Researcher: What surface does this nanobody cover on its target, a DUF448 domain-containing protein from the Terrabacteria group?
Target: MDEQKIIRKCTACSKELSRDKLIKITVNNQKEVEIMPDSKFFGRSAYICKDIDCIEKAFKKGRIFKILKIKQDETLKEKIRAVLEN
Starting nanobody: QVQLVESVGGLVQPGDSLRLSCAASGPGFRAADLAWFRQVPGKEREFVSHINVLGNTLYADSVEGRFTISRDSAKRTVYLQMNTLAPEDTAAYYCAATVRIPPSPTDPGSYHSWGQGTLVTVSS

Co-folded model of the target and the binder:
Amino acid sequence: MDEQKIIRKCTACSKELSRDKLIKITVNNQKEVEIMPDSKFFGRSAYICKDIDCIEKAFKKGRIFKILKIKQDETLKEKIRAVLEN
Amino acid sequence: QVQLVESVGGLVQPGDSLRLSCAASGPGFRAADLAWFRQVPGKEREFVSHINVLGNTLYADSVEGRFTISRDSAKRTVYLQMNTLAPEDTAAYYCAATVRIPPSPTDPGSYHSWGQGTLVTVSS
Repeated sequence: MDEQKIIRKCTACSKELSRDKLIKITVNNQKEVEIMPDSKFFGRSAYICKDIDCIEKAFKKGRIFKILKIKQDETLKEKIRAVLEN
Repeated sequence: QVQLVESVGGLVQPGDSLRLSCAASGPGFRAADLAWFRQVPGKEREFVSHINVLGNTLYADSVEGRFTISRDSAKRTVYLQMNTLAPEDTAAYYCAATVRIPPSPTDPGSYHSWGQGTLVTVSS
């Protein structure tokens, strides 16, 4: 069914994929961030391919922080990379 | 979801050293920031130390210079090396983990996983 298939664009490479094939990063109104959040964590989201090159590209010149409108955080990239190892 | 189990603590004399370890199982260890807290009966849990995923550390003033937190990703373990122990260090010690971004390292409410605690007694 068309409405059940949600397509999102990777922040890094602009490829369009089904949402379930991307790493989702969401920031809520308290400026807390979750990676691969459950459905009850609401806010501004960005999506990245499950690929180390796209993760690296998303962090160049602070791109991911600008898109999510959050402050720089030195741990965010490593925590996102951990999704690839699970 | 990470599950945490502390090593056996101990009874030591003032000036002694003791190393605690906390073994992690389940998913999420690599993404977790890790901490030690301690609690004396009748008091709130007290922050001891924190180490983030990059290895950067933070210590409570009362332990800085005496205690060292470290982590070993291959062994999925966090350690607390406690040197120059004094009677005021007597407490139940708890390891804890959070995946929250940004972390609130000194706030026990920001940690989602906790060990069951281990007793360290420093006698006079």

Modeller: A strand around target Val33, and a helix bearing Thr75, Glu78 and Lys79 with the loop leading into it. Binder CDR1 and CDR2 face the helix, where binder Asp33 forms a salt bridge with Lys79, and CDR3 meets the strand. Numbering runs sequentially along each chain, without an antibody scheme. Every structure and outcome here is computed, with nothing measured in a lab.

Researcher: The first trial is V99L/I101Q, in CDR3. Val99 grazes target Lys79. Ile101 pairs backbones with target Val33 and rests against it, Asp73 and Lys79. How would you describe the impact?

Modeller: Strongly negative, the prediction says. Leu99 only skims the strand. Gln101 keeps the backbone pairing and hydrogen-bonds to Asp73, but loses Lys79. A polar amide may suit this partly greasy spot poorly, though either swap could be responsible.

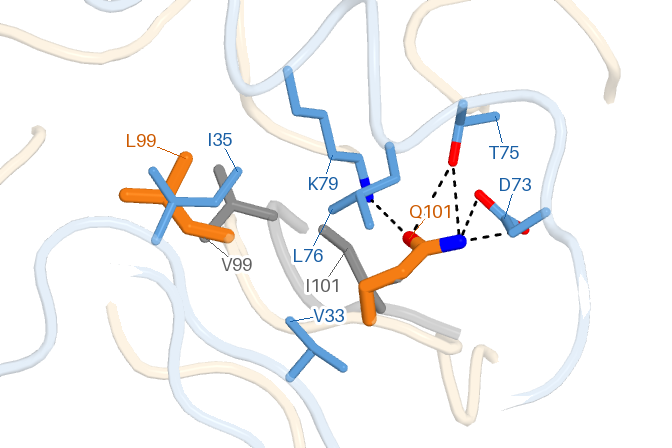
V99L/I101Q near target Val33, Asp73 and Lys79, with old side chains gray, new ones orange and target residues blue. In every panel, a dashed line is a polar contact in that particular model; only those that persist from model to model count as bonds in the text.

Researcher: Characterise A31M/D107R. Ala31, in CDR1, touches target Lys79, while Asp107, in CDR3, has no lasting contact.

Modeller: Favourable: predicted binding improves, and this becomes the running best. Met31 reaches target Ile35, plausibly adding hydrophobic contact, and binder Arg100 settles against target Phe41. Arg107 makes no stable contact, but its charge might suit the acidic residues on the strand, so the credit is shared.

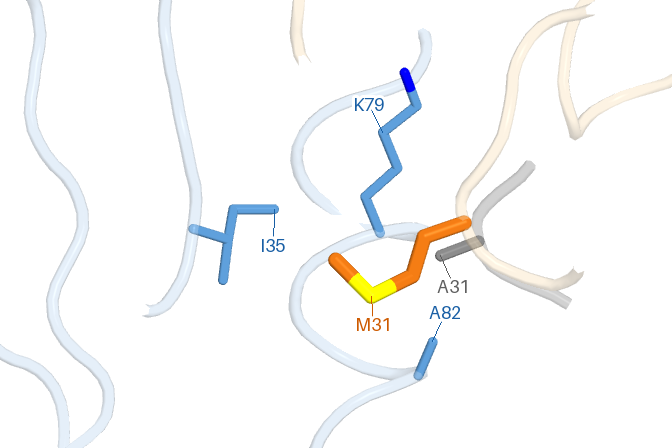
A31M with target Ile35, Lys79 and Ala82.

Researcher: Briefly, N56G/I101V and binding? Asn56, in CDR2, hydrogen-bonds to target Glu74. Ile101 now also touches target Leu76.

Modeller: Impairs it, as modelled. Gly56 loses that bond, and binder Asn52 loses its own to Glu74. Val101 keeps the backbone pairing but no longer nestles against Val33. Letting go of Glu74 may be part of the cost.

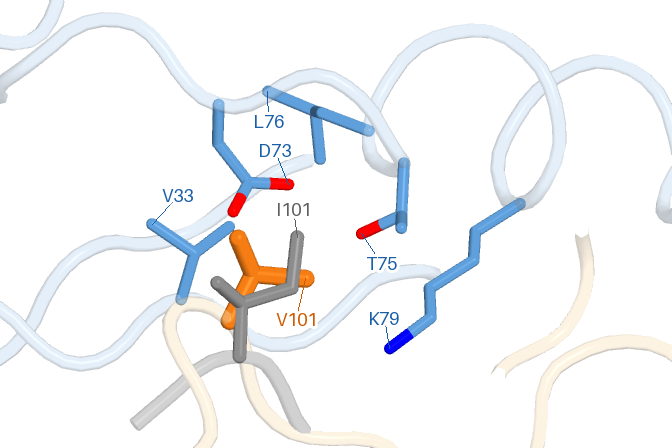
I101V with target Val33, Asp73, Leu76 and Lys79.

Researcher: Up, down or flat after P103F/P108L? Both are CDR3 prolines: Pro103 lies against target Lys31, and Pro108 has no regular partner.

Modeller: Down, in the prediction. Phe103 just brushes target Gln30 and Glu32, and Leu108 finds nothing. Removing two prolines may loosen the loop for little return.

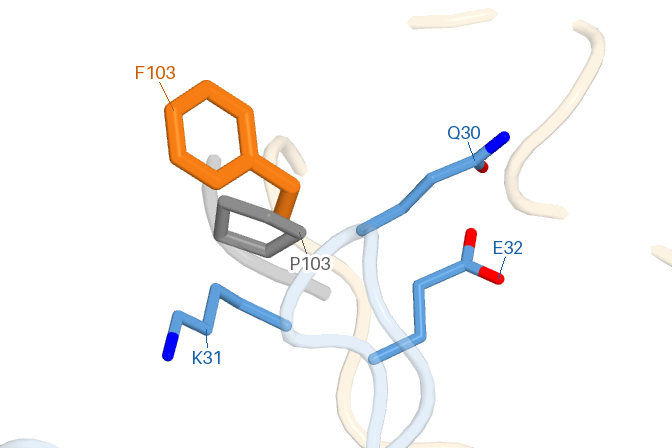
P103F with target Gln30, Lys31 and Glu32.

Researcher: Should I expect M31L/P103F to leave binding intact? It replaces the residues touching target Ile35 and Lys31.

Modeller: Expect a large change for the worse. Phe103 holds on to Lys31, while Leu31 leaves Ile35 for target Lys79 and Ala82. Branched leucine may lack methionine's reach, but the contacts hardly explain so big a drop.

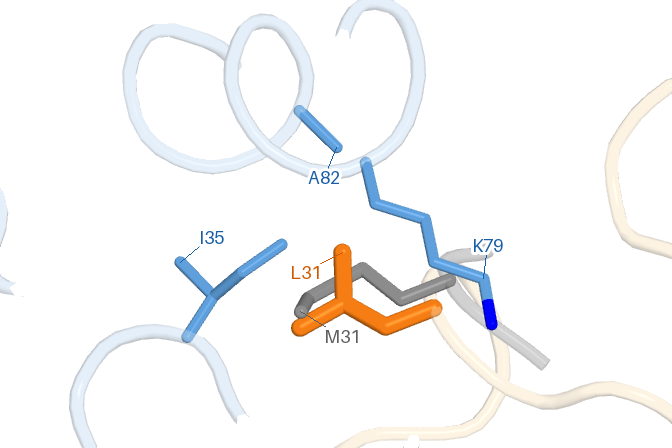
M31L with target Ile35, Lys79 and Ala82.

Researcher: What is the impact of V99S/P103F? Val99 still only grazes target Lys79, and Pro103 meets Lys31.

Modeller: Negligible, most likely, so the running best stands. Ser99 gains a hydrogen bond to Lys79 involving backbone, Phe103 has no firm contact, and binder Met31 shifts from Ile35 to Lys79. Gains and losses may cancel.

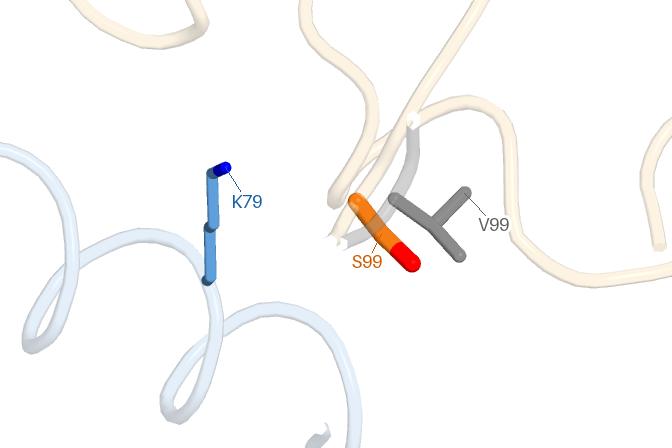
V99S with target Lys79.

Researcher: Characterise I101V/P102I. Ile101 sits among target Val33, Asp73, Leu76 and Lys79, and Pro102 skims Glu32.

Modeller: Favourable: computed binding improves, making this the running best. Val101 keeps all four partners and the backbone pairing, while Ile102 has no persistent contact. Binder Arg100 gains target Val33, and Met31 a backbone hydrogen bond with Lys79. Since I101V also appeared in a losing pair, its benefit alone is unclear. Replacing Pro102 may let the loop seat better.

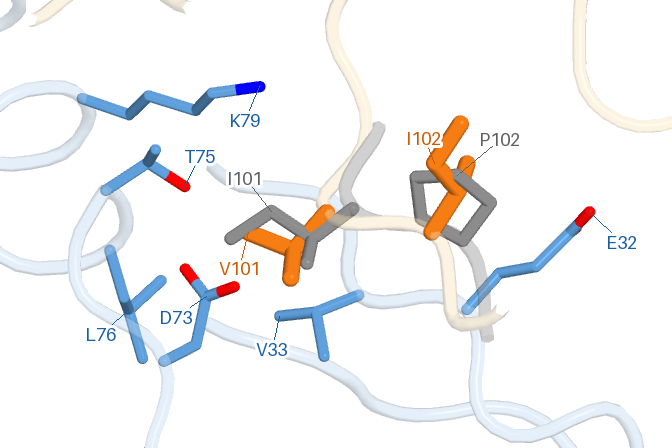
I101V/P102I with target Glu32, Val33, Asp73, Leu76 and Lys79.

Researcher: Briefly, L54F/P103F? Leu54, in CDR2, lies against target Glu74 and Glu78. Pro103 now rests on Glu32.

Modeller: Impairs predicted binding severely, leaving no reliable placement from which to read contacts. Phe103 was tolerated alongside Ser99, so I suspect the ring at 54 fits poorly against the helix.

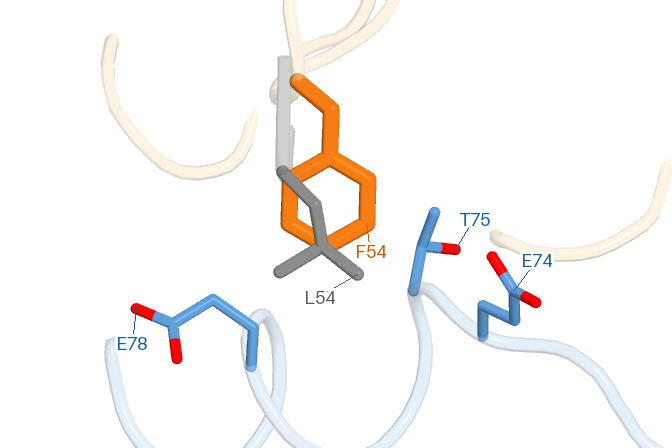
L54F with target Glu74, Thr75 and Glu78.

Researcher: Up, down or flat after V53I/P103F? Val53, in CDR2, contacts target Thr75, Glu78 and Lys79, and Pro103 contacts Glu32.

Modeller: Flat, by prediction, so neither swap is kept. Ile53 retains the same partners, suggesting room for another methyl group. Phe103 spreads over target Lys31, Ile70, Lys71 and Asp73, but binder Met31 loses Ile35 and Leu54 loses Glu78, perhaps offsetting that.

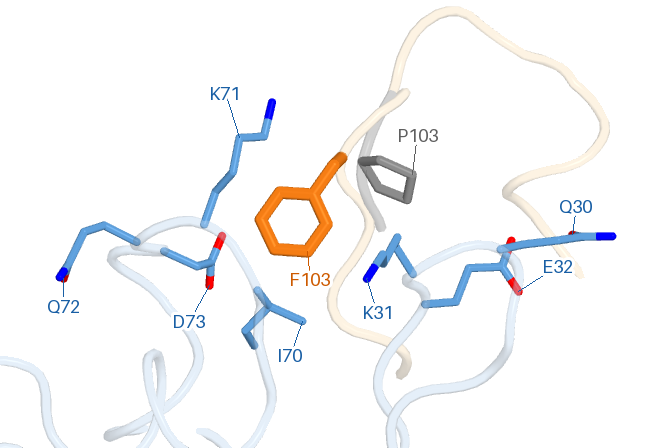
P103F with target Lys31, Ile70, Lys71 and Asp73.

Researcher: Would P103F/S110A leave binding intact? Pro103 has its Glu32 contact, and Ser110, in CDR3, has no steady one.

Modeller: It is predicted to change it for the worse. Phe103 reaches target Lys31, Lys71 and Asp73, Ala110 brushes Glu32, and binder Arg107 forms a salt bridge with Glu32. Yet Val101 loses Lys79, so these peripheral gains may disturb the centre.

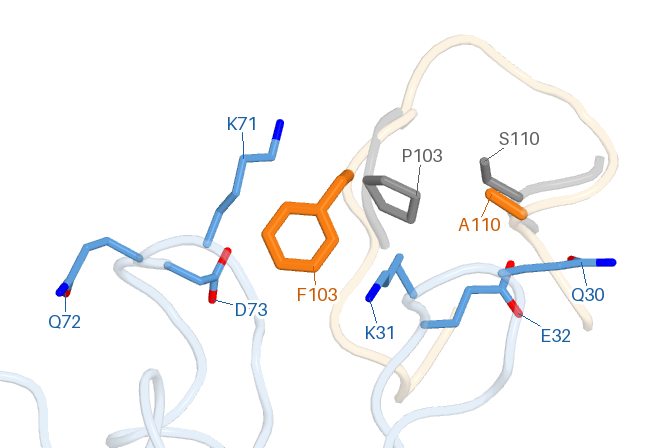
P103F/S110A with target Lys31, Glu32, Lys71 and Asp73.

Researcher: How would you describe M31G/R100I? Met31 touches target Ile35. Arg100, in CDR3, forms salt bridges with target Glu32 and Glu34 and lies against Val33 and Phe41. Both make backbone hydrogen bonds with Lys79.

Modeller: Very negative, most likely. Gly31 keeps its hydrogen bond but cannot reach Ile35. Ile100 only touches the two glutamates, with no charge to pair with them. Both losses could matter.

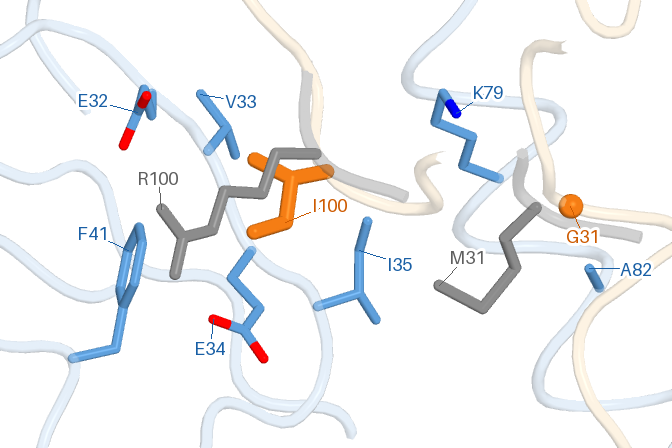
M31G/R100I with target Glu32, Glu34, Ile35, Phe41 and Lys79.

Researcher: Characterise R100N/P103E, which replaces that same arginine and the proline on target Glu32.

Modeller: Unfavourable: modelled binding suffers greatly. Asn100 retains only the backbone bond with Lys79. Glu103 gains a salt bridge to target Lys71, apparently too little to replace arginine's hold on the strand.

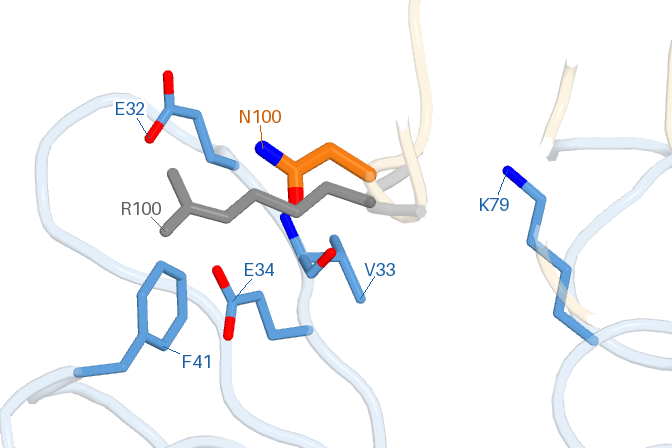
R100N with target Glu32, Val33, Glu34, Phe41 and Lys79.

Researcher: Briefly, R100T/P103A, giving smaller side chains at those two strand contacts?

Modeller: Impairs it heavily, in the prediction. Thr100 keeps the Lys79 bond and touches Glu34, but the salt bridges and Phe41 contact vanish, and Ala103 has no steady partner. Position 100 seems to need length and positive charge.

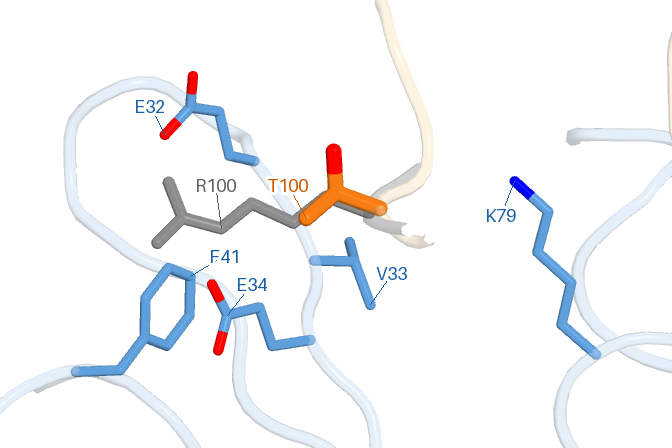
R100T with target Glu32, Val33, Glu34, Phe41 and Lys79.

Researcher: Up, down or flat after L54H/R100V? Leu54 covers target Glu74 and Glu78, while Arg100 bridges Glu32 and Glu34.

Modeller: Far down, as computed, with no trustworthy binding arrangement. Valine cannot form those salt bridges and histidine puts a ring against the helix, so both sides of the interface may weaken together.

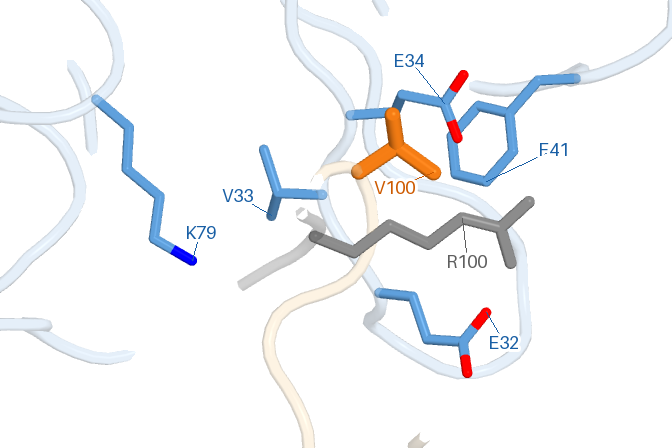
R100V laid onto the earlier design's pose, with target Glu32, Val33, Glu34, Phe41 and Lys79.

Researcher: Should I expect D33L/L54K to leave binding intact? Binder Asp33 pairs with target Lys79, and Leu54 sits on those two helix-side glutamates.

Modeller: Expect it to become much worse, and the nanobody cannot be placed with confidence. Lysine might seem suited to Glu74 and Glu78, but leucine at 33 removes the countercharge to Lys79. Their effects cannot be separated.

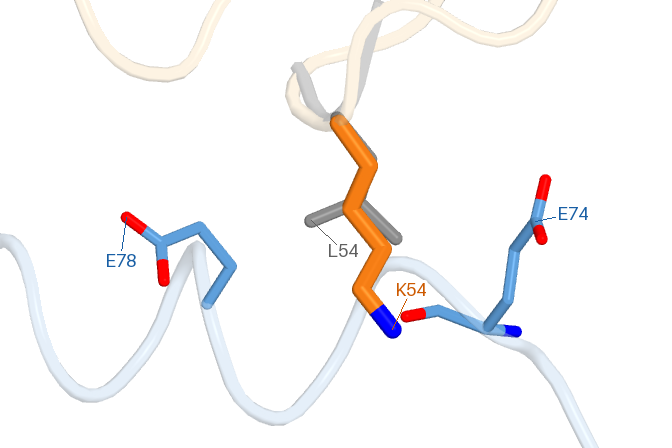
L54K laid onto the earlier design's pose, with target Glu74 and Glu78.

Researcher: What is the impact of V53H/V99E? Val53 lies against target Thr75, Glu78 and Lys79, and Val99 grazes Lys79.

Modeller: Sharply negative, the prediction says. His53 hydrogen-bonds to Glu78, but Glu99 forms no salt bridge with Lys79. Binder Met31 loses Ile35, Leu54 loses Glu78, and Arg100 loses its Lys79 bond. The ring or the unpaired charge may unsettle its neighbours.

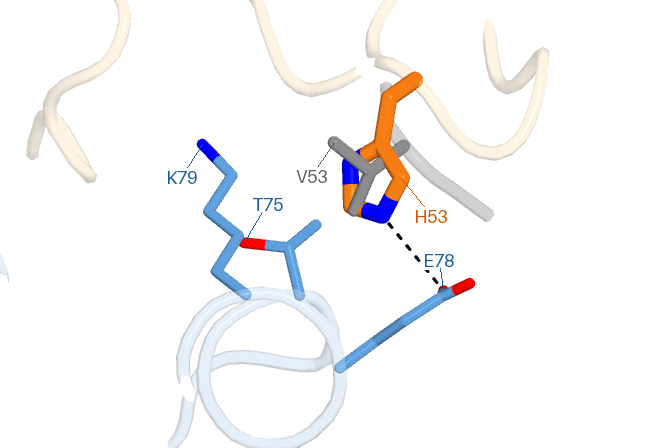
V53H with target Thr75, Glu78 and Lys79.

Researcher: Which design is best overall?

Modeller: The one carrying A31M/I101V/P102I/D107R. Its predicted binding is far better than the start's, with a confidently modelled interface.
Final nanobody: QVQLVESVGGLVQPGDSLRLSCAASGPGFRMADLAWFRQVPGKEREFVSHINVLGNTLYADSVEGRFTISRDSAKRTVYLQMNTLAPEDTAAYYCAATVRVIPSPTRPGSYHSWGQGTLVTVSS

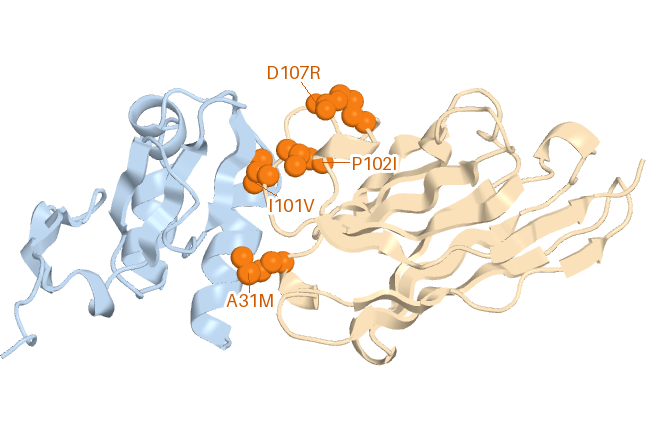
The final complex, target pale blue and binder pale orange, with side chains that differ from the start as orange spheres.

Researcher: What does this target want from a binder?

Modeller: On the strand, the predictions favour a long, positive Arg100 spanning target Glu32 and Glu34 and reaching Phe41. Beside it, they favour a compact hydrophobic residue at 101 that pairs backbones with Val33 and touches Leu76 and Lys79, plus flexible Met31 reaching Ile35.

Along the helix, they favour acidic Asp33 opposite Lys79, aliphatic side chains at 53 and 54, and Asn52 and Asn56 hydrogen-bonding to Glu74.

They argue against short, uncharged replacements for Arg100, rings or lysine at 54, histidine at 53 and glutamine at 101, while phenylalanine at 103 brings no net gain in any pairing tried. Every swap came with a partner, so these preferences for single positions remain inferences.